The target is a cupin type-2 domain-containing protein.

Target sequence: MAECKVVHPEAPTTTSNCESAIYVVKGHGRFVVGDKLDNPLPIGPGDFIYVPAEAVHQPVNDSDEVMEIIVARNTPVEIVAEV

Starting binder sequence: QSEEEIEELRAALIMLRMLLHALSASERLTSKTARRLLKNIEYLAEEAKKSDDPEIRREAEEVEEQAREIKRRIPDVDVEEIKPRFIFPPPPKQ

Predicted complex (target, then binder):
């Protein structure tokens, strides 16, 4: 199941039951990963990001422009937890 | 071609399939967004077809063909050319 979404300020999350594929449609930002959220990965249009199950992750838009992503998961029902 | 490179390609193809299935199931994307994503999937699948691993080549051909099939069904609009890349964050801690 996929959705196109605008990146908003959110708490870091993990999904325990699925893998996720993320495609950056527009905008520039960061994809912050790691147990301590100390690995910021710069991302921009055309980037494909693989998120394994249980990976703690947080997309961040720290610009004035809209950042849009597409998120696809390999389950219709995801189990999401804030970290 | 190393085993690590093959495993990354395997994960990449899983990701591309997930996005292709999402495109097929959703009509919420604009034609520009859908077309650019499909062109980027085609580009990455074509690169994967260069693999030494025959299963990777076969899977890449299937992904490329599916992306082309979907792309034929959407309007042929001009889209910005963007070079795609895969990003593999570190695996989660146990």
């Amino acid at each position: 199941m996929a959705e196109c979404k605008v990146v908003h300020p959110e708490a870091p999350t993990t999904t325990s039951n699925c893998e996720s594929a993320i495609y950056v449609v527009k905008g520039h930002g960061r994809f912050v990963v790691g147990d301590k959220l100390d690995n910021p990965l710069p991302i921009g249009p055309g980037d494909f990001i693989y998120v394994p199950a249980e990976a703690v992750h947080q997309p961040v838009n720290d610009s004035d422009e809209v950042m849009e992503i597409i998120v696809a998961r390999n389950t219709p029902v995801e189990i999401v937890a804030e970290v | 071609q190393s085993e690590e490179e093959i495993e990354e390609l395997r994960a990449a193809l899983i990701m591309l399939r997930m996005l292709l299935h999402a495109l097929s199931a959703s009509e919420r994307l604009t034609s520009k967004t859908a077309r650019r994503l499909l062109k980027n999937i085609e580009y990455l699948a074509e690169e994967a077809k260069k693999s030494d691993d025959p299963e990777i080549r076969r899977e890449a051909e299937e992904v490329e063909e599916q992306a082309r099939e979907i792309k034929r069904r959407i309007p042929d609009v001009d889209v910005e050319e963007i070079k795609p890349r895969f990003i593999f964050p570190p695996p989660p801690k146990q």

All structures and binding effects described here are computed predictions, and none has been measured.

## Candidate 1: positions 22 and 40

Changing the starting binder's alanine 22 to asparagine and asparagine 40 to glutamine leaves its rank about the same. Asn22, in helix 1, adds hydrogen bonds to the backbone of target Met1 and Ala2. Gln40, in helix 2, keeps the hydrogen bond to target Tyr23 and reaches the target backbone at Gly46. Binder Ile41 and Leu44 lose touch with target Phe48, which may cancel these gains. The starting binder remains the working design.

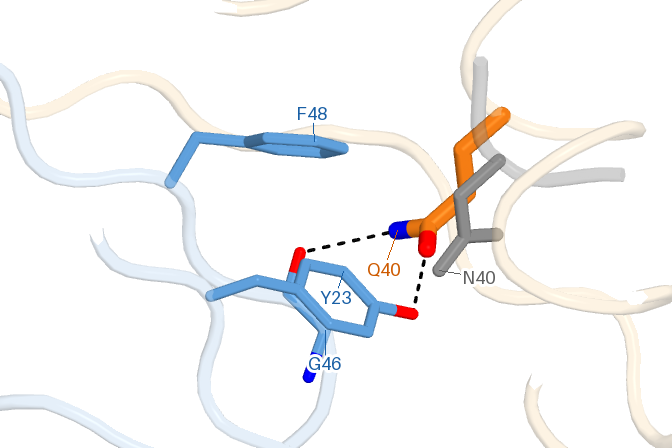
Asparagine 40 to glutamine, with the old side chain in gray, the new one in orange, and target Tyr23, Gly46 and Phe48 in blue. The close-ups each come from a single predicted structure, whose polar contacts are dashed; the description keeps to bonds found in a majority of the models.

## Candidate 2: positions 36 and 40

With arginine 36 to methionine and asparagine 40 to leucine, the binder ranks far worse. Both original helix 2 residues hydrogen-bond to target Tyr23, and Arg36 also bonds to the target backbone at Val25. The model cannot place this candidate reliably, so its contacts are unknown. Neither hydrophobic replacement can supply those bonds, a plausible cause of the drop, and neither is kept.

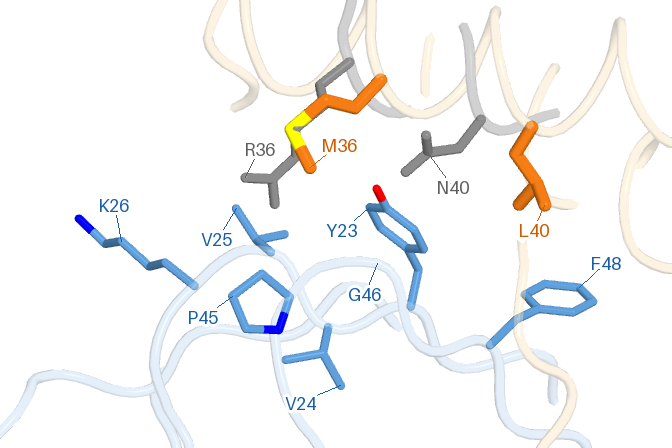
Asparagine 40 to leucine and arginine 36 to methionine, with target Tyr23, Val25 and Phe48.

## Candidate 3: positions 19 and 37

Leucine 19 to methionine, together with leucine 37 to tyrosine, has an essentially neutral predicted effect. In helix 1, Met19 still lies against target Ala21, Phe48 and Ala72 but leaves Tyr23. In helix 2, Tyr37 stays on target Tyr23 and trades Phe48 for Ile70. This largely hydrophobic surface seems to accept some rearrangement. The working design is unchanged.

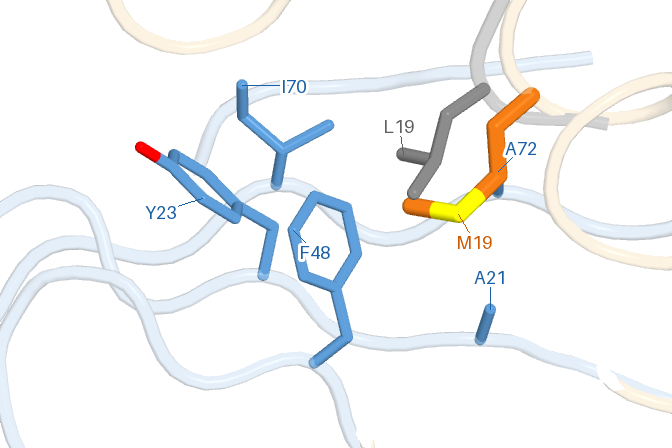
Leucine 19 to methionine, with target Ala21, Tyr23, Phe48 and Ala72.

## Candidate 4: positions 16 and 19

A binder carrying leucine 16 to methionine and leucine 19 to phenylalanine is predicted to bind about as well as the working design. Phe19 retains the leucine's partners and extends to target Ile70. However, Met16 gives up target Phe48, and binder Met15 comes away from target Phe48 and Ile49. The ring appears to fit at some cost to its helix 1 neighbours, and the pair is set aside.

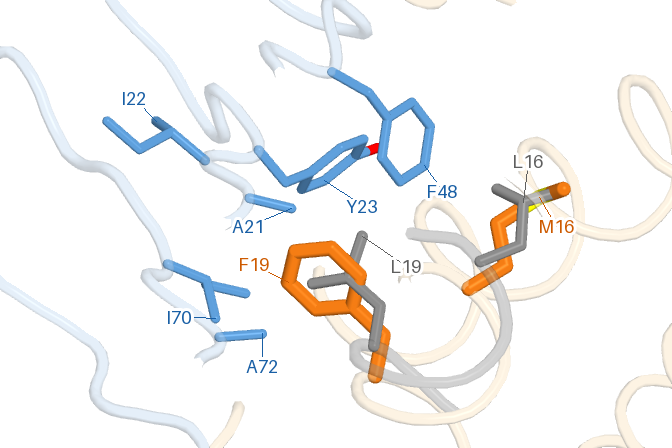
Leucine 19 to phenylalanine and leucine 16 to methionine, with target Tyr23, Phe48 and Ile70.

## Candidate 5: positions 22 and 36

The substitutions alanine 22 to isoleucine and arginine 36 to lysine give what is expected to be a weaker binder. Ile22 meets target Ala2 just as alanine does. Lys36 only grazes target Tyr23, losing the arginine's hydrogen bonds to that residue and to the Val25 backbone. Positive charge alone seems insufficient, perhaps because lysine lacks arginine's reach and broad hydrogen-bonding group, although Ile22 could share the blame. Both are dropped.

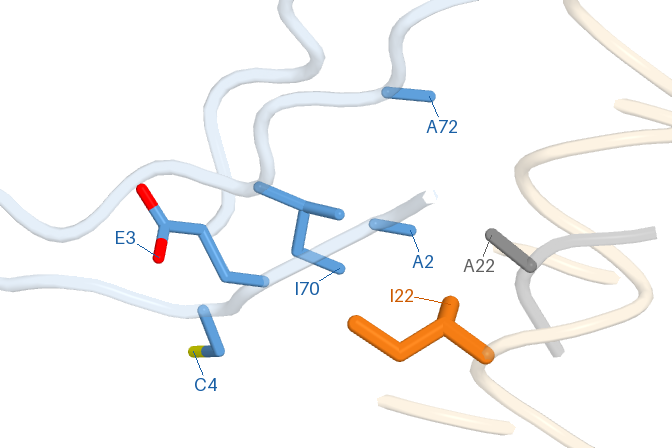
Alanine 22 to isoleucine, with target Ala2, Cys4 and Ile70.

## Candidate 6: positions 19 and 89

Pairing leucine 19 to methionine with proline 89 to phenylalanine barely moves the ranking. Met19 here exchanges target Ala72 for Ile22 and Ile70. Phe89, in the loop after the binder's strand, keeps the proline's contacts with target Phe31, Val33 and Ile49 but loses Leu41. It also gains a backbone hydrogen bond with target Tyr50, plausibly using the amide hydrogen that proline lacks. With no net advantage, neither is carried forward.

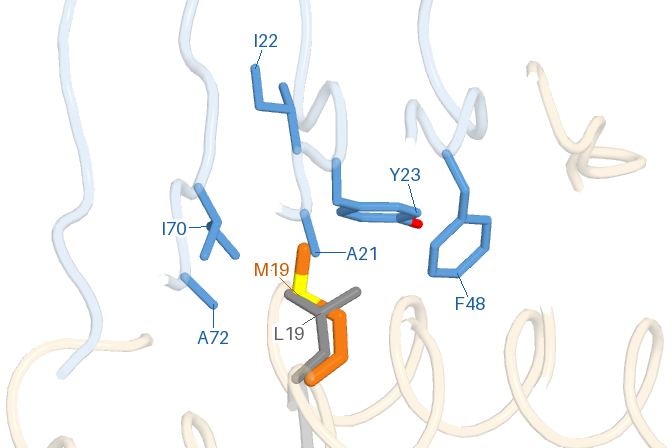
Leucine 19 to methionine, with target Ala21, Ile22, Phe48 and Ile70.

## Candidate 7: positions 15 and 40

For methionine 15 to leucine plus asparagine 40 to arginine, the predicted effect is negative. In helix 1, Met15 spans target Ala21, Phe48, Ile49 and Tyr50, whereas the shorter leucine reaches only Ala21 and Tyr50. Arg40 preserves the hydrogen bond to target Tyr23, but binder Arg36 loses its bond to the target's Val25 backbone. Either thinner packing or a disturbed helix 2 could be responsible. The working design stands.

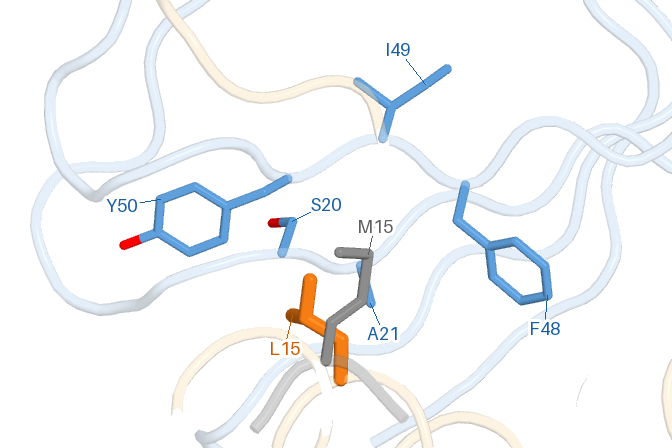
Methionine 15 to leucine, with target Ala21, Phe48, Ile49 and Tyr50.

## Candidate 8: positions 59 and 93

After glutamate 59 to aspartate and lysine 93 to asparagine, the binder is about as likely to bind as before, by the model. Position 59, in helix 3, has no lasting contact with the target in either form. Position 93, in the binder's tail, just brushes target Asp35 with either side chain. The interface is effectively unaltered, and neither substitution is adopted.

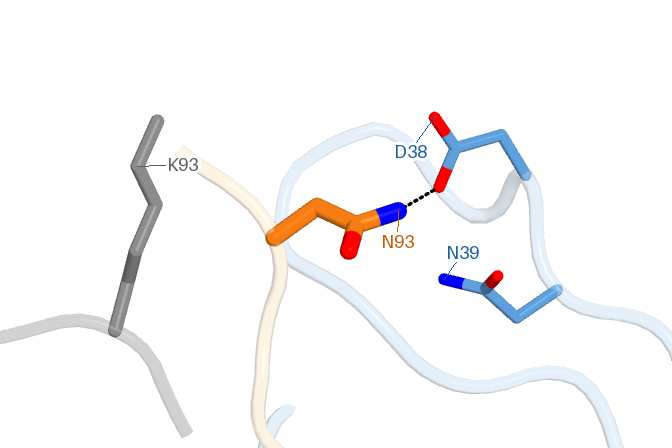
Lysine 93 to asparagine, with the old binder overlaid on the new pose and target Asp38 and Asn39 drawn.

## Candidate 9: positions 37 and 85

Leucine 37 to phenylalanine, combined with arginine 85 to isoleucine, is predicted to bind far worse. From the binder's strand, Arg85 forms a salt bridge with target Asp47, a hydrogen bond to the Pro42 backbone, and backbone pairing with Gly46 and Phe48. Ile85 retains only the pairing with Phe48. Phe37 also loses target Phe48, but so does the tolerated tyrosine of candidate 3, which makes the missing arginine the likelier cause. The pair is discarded.

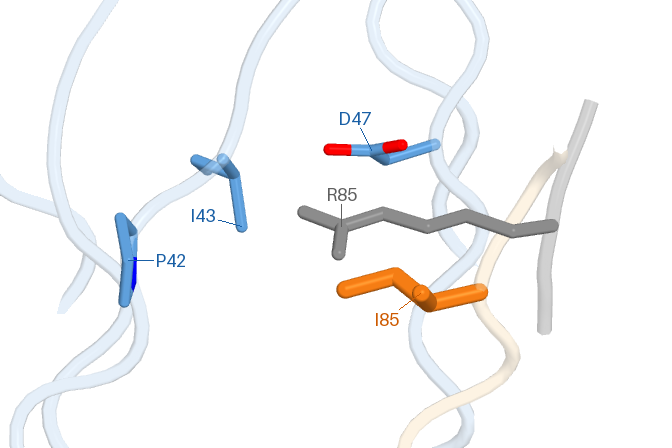
Arginine 85 to isoleucine, with target Pro42, Ile43 and Asp47.

## Candidate 10: positions 32 and 33

Two helix 2 substitutions, lysine 32 to arginine and threonine 33 to leucine, produce no appreciable predicted change. Neither residue at position 32 engages the target consistently. Leu33 keeps the threonine's contact with target Val25 and adds Ile70, while binder Leu19 slips off target Tyr23. The site seems to accept a hydrophobic side chain without rewarding this one, so the working design stays.

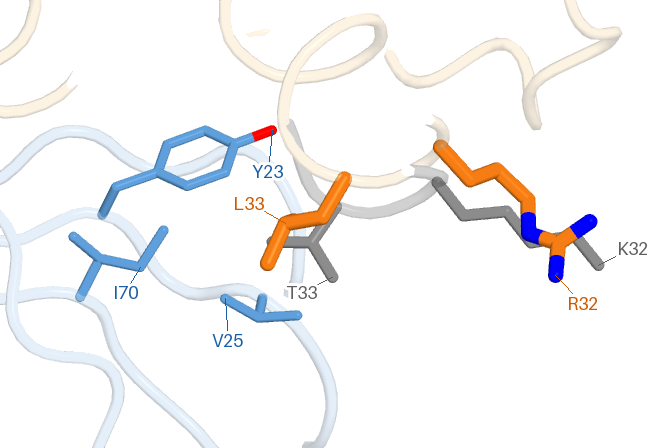
Threonine 33 to leucine and lysine 32 to arginine, with target Tyr23, Val25 and Ile70.

## Candidate 11: positions 44 and 82

With leucine 44 to glutamine and isoleucine 82 to leucine, the candidate ranks worse. Gln44, in helix 2, still touches target Phe48, and Leu82, in the loop before the strand, still touches target Pro45, so the direct contacts explain little. A polar amide may suit the aromatic ring less well than leucine. Binder Arg36 and Arg85 also lose hydrogen bonds to the target backbone at Val25 and Gly46, respectively. Neither substitution is retained.

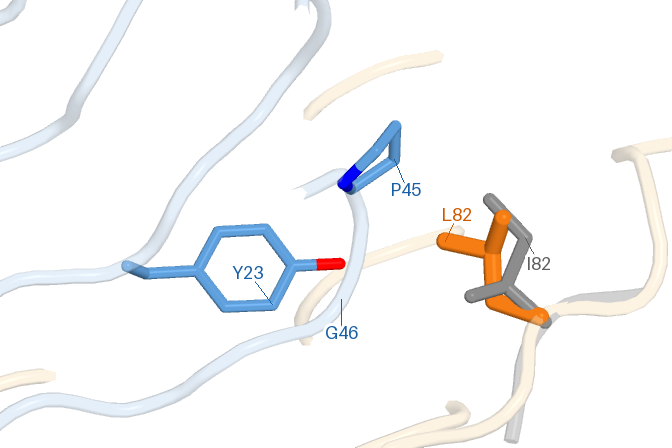
Isoleucine 82 to leucine, with target Tyr23, Pro45 and Gly46.

## Candidate 12: positions 37 and 40

Introducing leucine 37 to phenylalanine and asparagine 40 to isoleucine makes the binder far less likely to bind, by the model. Both original residues rest against target Tyr23 and Phe48, but the new complex is too uncertain for its contacts to be read. As in candidate 2, position 40 can no longer hydrogen-bond to target Tyr23. Yet Phe37 also appears in the sharp drop of candidate 9, so either could be responsible. Both are left behind.

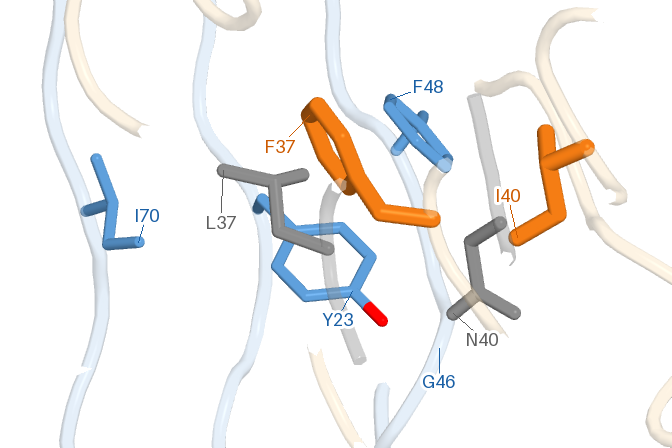
Asparagine 40 to isoleucine and leucine 37 to phenylalanine, with target Tyr23, Phe48 and Ile70.

## Candidate 13: positions 15 and 18

Methionine 15 to tryptophan and methionine 18 to phenylalanine rank roughly level with the working design. Trp15 leaves target Phe48 and Ile49, keeps Ala21 and Tyr50, and spreads across Glu19, Ser20 and Ala72 through Asn74. Phe18 gives up target Ser20 and Ala21 and picks up Ala72. Binder Leu19 meanwhile loses target Ala21 and Tyr23. The rings seem to redistribute the packing of helix 1 without improving it, and are not kept.

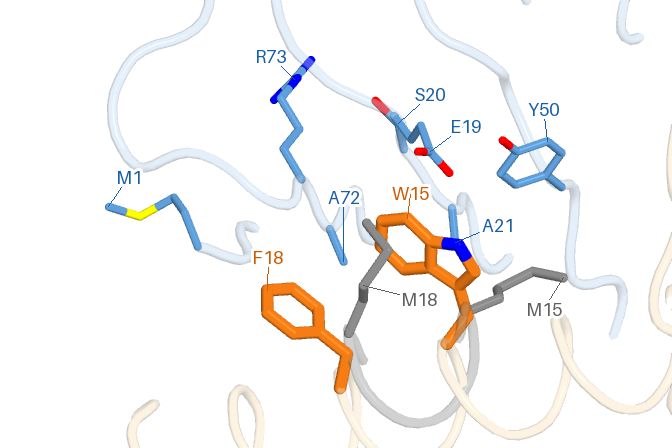
Methionine 15 to tryptophan and methionine 18 to phenylalanine, with target Glu19, Ala21, Tyr50 and Arg73.

## Candidate 14: positions 37 and 86

The predicted effect of leucine 37 to glutamine with phenylalanine 86 to leucine is negligible. Gln37 holds on to target Tyr23 but not Phe48, and Leu86, in the strand, only skims Phe48. These particular contacts look dispensable, perhaps because other binder residues still surround that ring. The working design carries on unchanged.

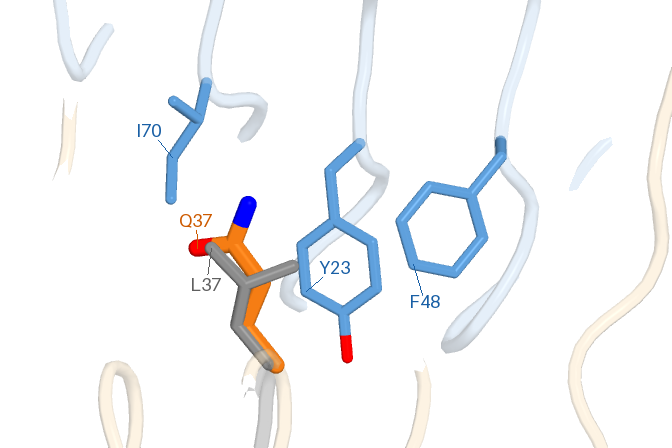
Leucine 37 to glutamine, with target Tyr23, Phe48 and Ile70.

## Candidate 15: positions 14 and 89

A binder with isoleucine 14 to arginine and proline 89 to alanine is predicted to bind better. In helix 1, Ile14 hardly reaches target Glu19, whereas Arg14 forms a salt bridge with it and hydrogen-bonds to target Tyr50. Ala89 surrenders the proline's hydrophobic contacts but touches target Val51 and extends the backbone pairing with Tyr50. Phe89 makes that bond in candidate 6 without a net gain, which hints that Arg14 matters, though neither substitution is tested alone. Both enter the working design.

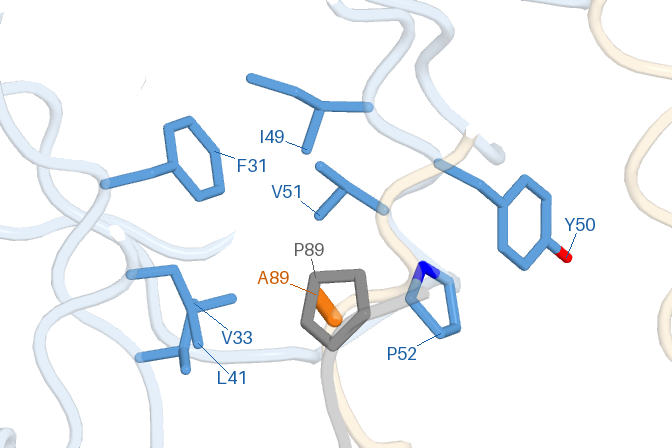
Proline 89 to alanine, with target Phe31, Ile49, Tyr50 and Val51.

## Candidate 16: positions 19 and 88

Adding leucine 19 to serine and phenylalanine 88 to methionine to the new working design has a negative predicted effect. Leu19 covers target Ala21, Tyr23, Phe48 and Ala72, while the small, polar serine makes only faint contact with Ala21 and Phe48. Met88, in the strand, stays against target Tyr50. Since methionine and phenylalanine are tolerated at position 19, lost hydrophobic bulk there is the probable cause. Neither substitution is taken up.

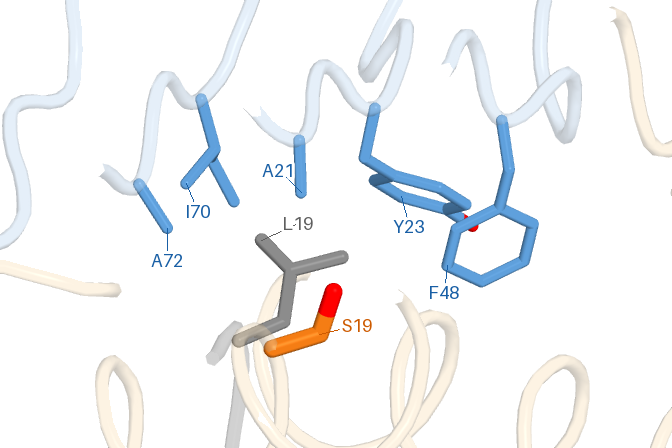
Leucine 19 to serine, with target Ala21, Tyr23, Phe48 and Ala72.

## Candidate 17: positions 33 and 93

Threonine 33 to valine, together with lysine 93 to histidine, is expected to give a stronger binder. Binder Val33 keeps the contact with target Val25, replacing a hydroxyl with a methyl that may better suit this nonpolar neighbour. Where Lys93 merely rests against target Asp35, His93 hydrogen-bonds to it through its backbone, as does binder Gln94. Binder Ser26 and Leu29 also gain contacts with target Ala2 and Glu3, respectively. The credit cannot be divided between the substitutions, and both are kept.

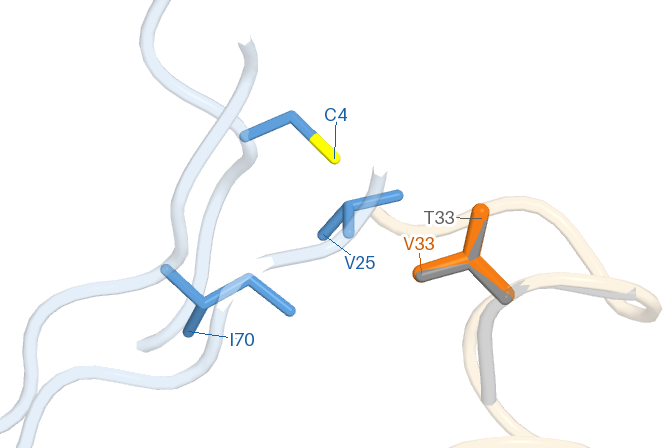
Threonine 33 to valine, with target Cys4, Val25 and Ile70.

## The final design

Candidate 17 is the best design overall. It carries isoleucine 14 to arginine, threonine 33 to valine, proline 89 to alanine and lysine 93 to histidine. It ranks far better than the starting binder, and its interface is predicted with confidence.

Final binder sequence: QSEEEIEELRAALRMLRMLLHALSASERLTSKVARRLLKNIEYLAEEAKKSDDPEIRREAEEVEEQAREIKRRIPDVDVEEIKPRFIFAPPPHQ

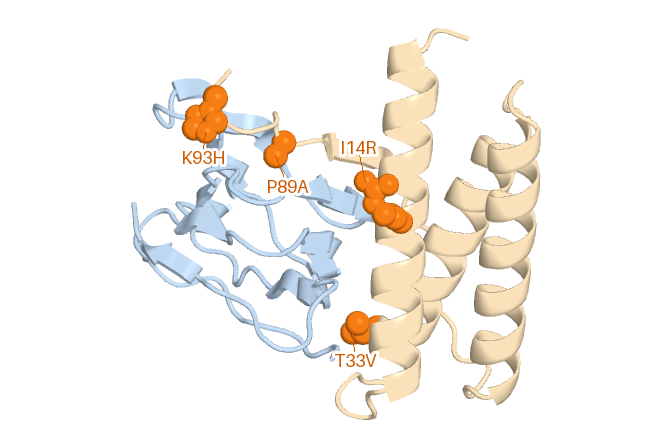
The final complex, with the target in pale blue, the binder in pale orange, and side chains that differ from the start as orange spheres.

## What the target asks of a binder

The predictions favor a hydrophobic centre over target Ala21, Tyr23, Phe48 and Ala72, supplied chiefly by binder positions 15, 18 and 19. Position 19 appears to need a large nonpolar side chain, and position 15 a long or broad one. Leucine at binder position 44 is the safer choice beside target Phe48.

Around that centre, the model favors specific polar partners: binder Arg36 and an amide side chain at position 40 for target Tyr23, Arg85 for target Asp47, and Arg14 for target Glu19 and Tyr50. The binder's strand pairs with the target backbone from Gly46 to Tyr50, and alanine at position 89 extends that pairing. Binder Val33 against target Val25, and His93 beside target Asp35, complete the preferred combination.

Every candidate that replaces binder Arg36 or Arg85, puts a hydrophobic residue at position 40 or phenylalanine at 37, or shrinks position 19 to serine ranks worse. Because all of these come in pairs, the individual blame is inferred. Extra bulk alone brings no predicted gain, and is best avoided where it would cost the hydrogen bonds to target Tyr23 or the salt bridge to target Asp47.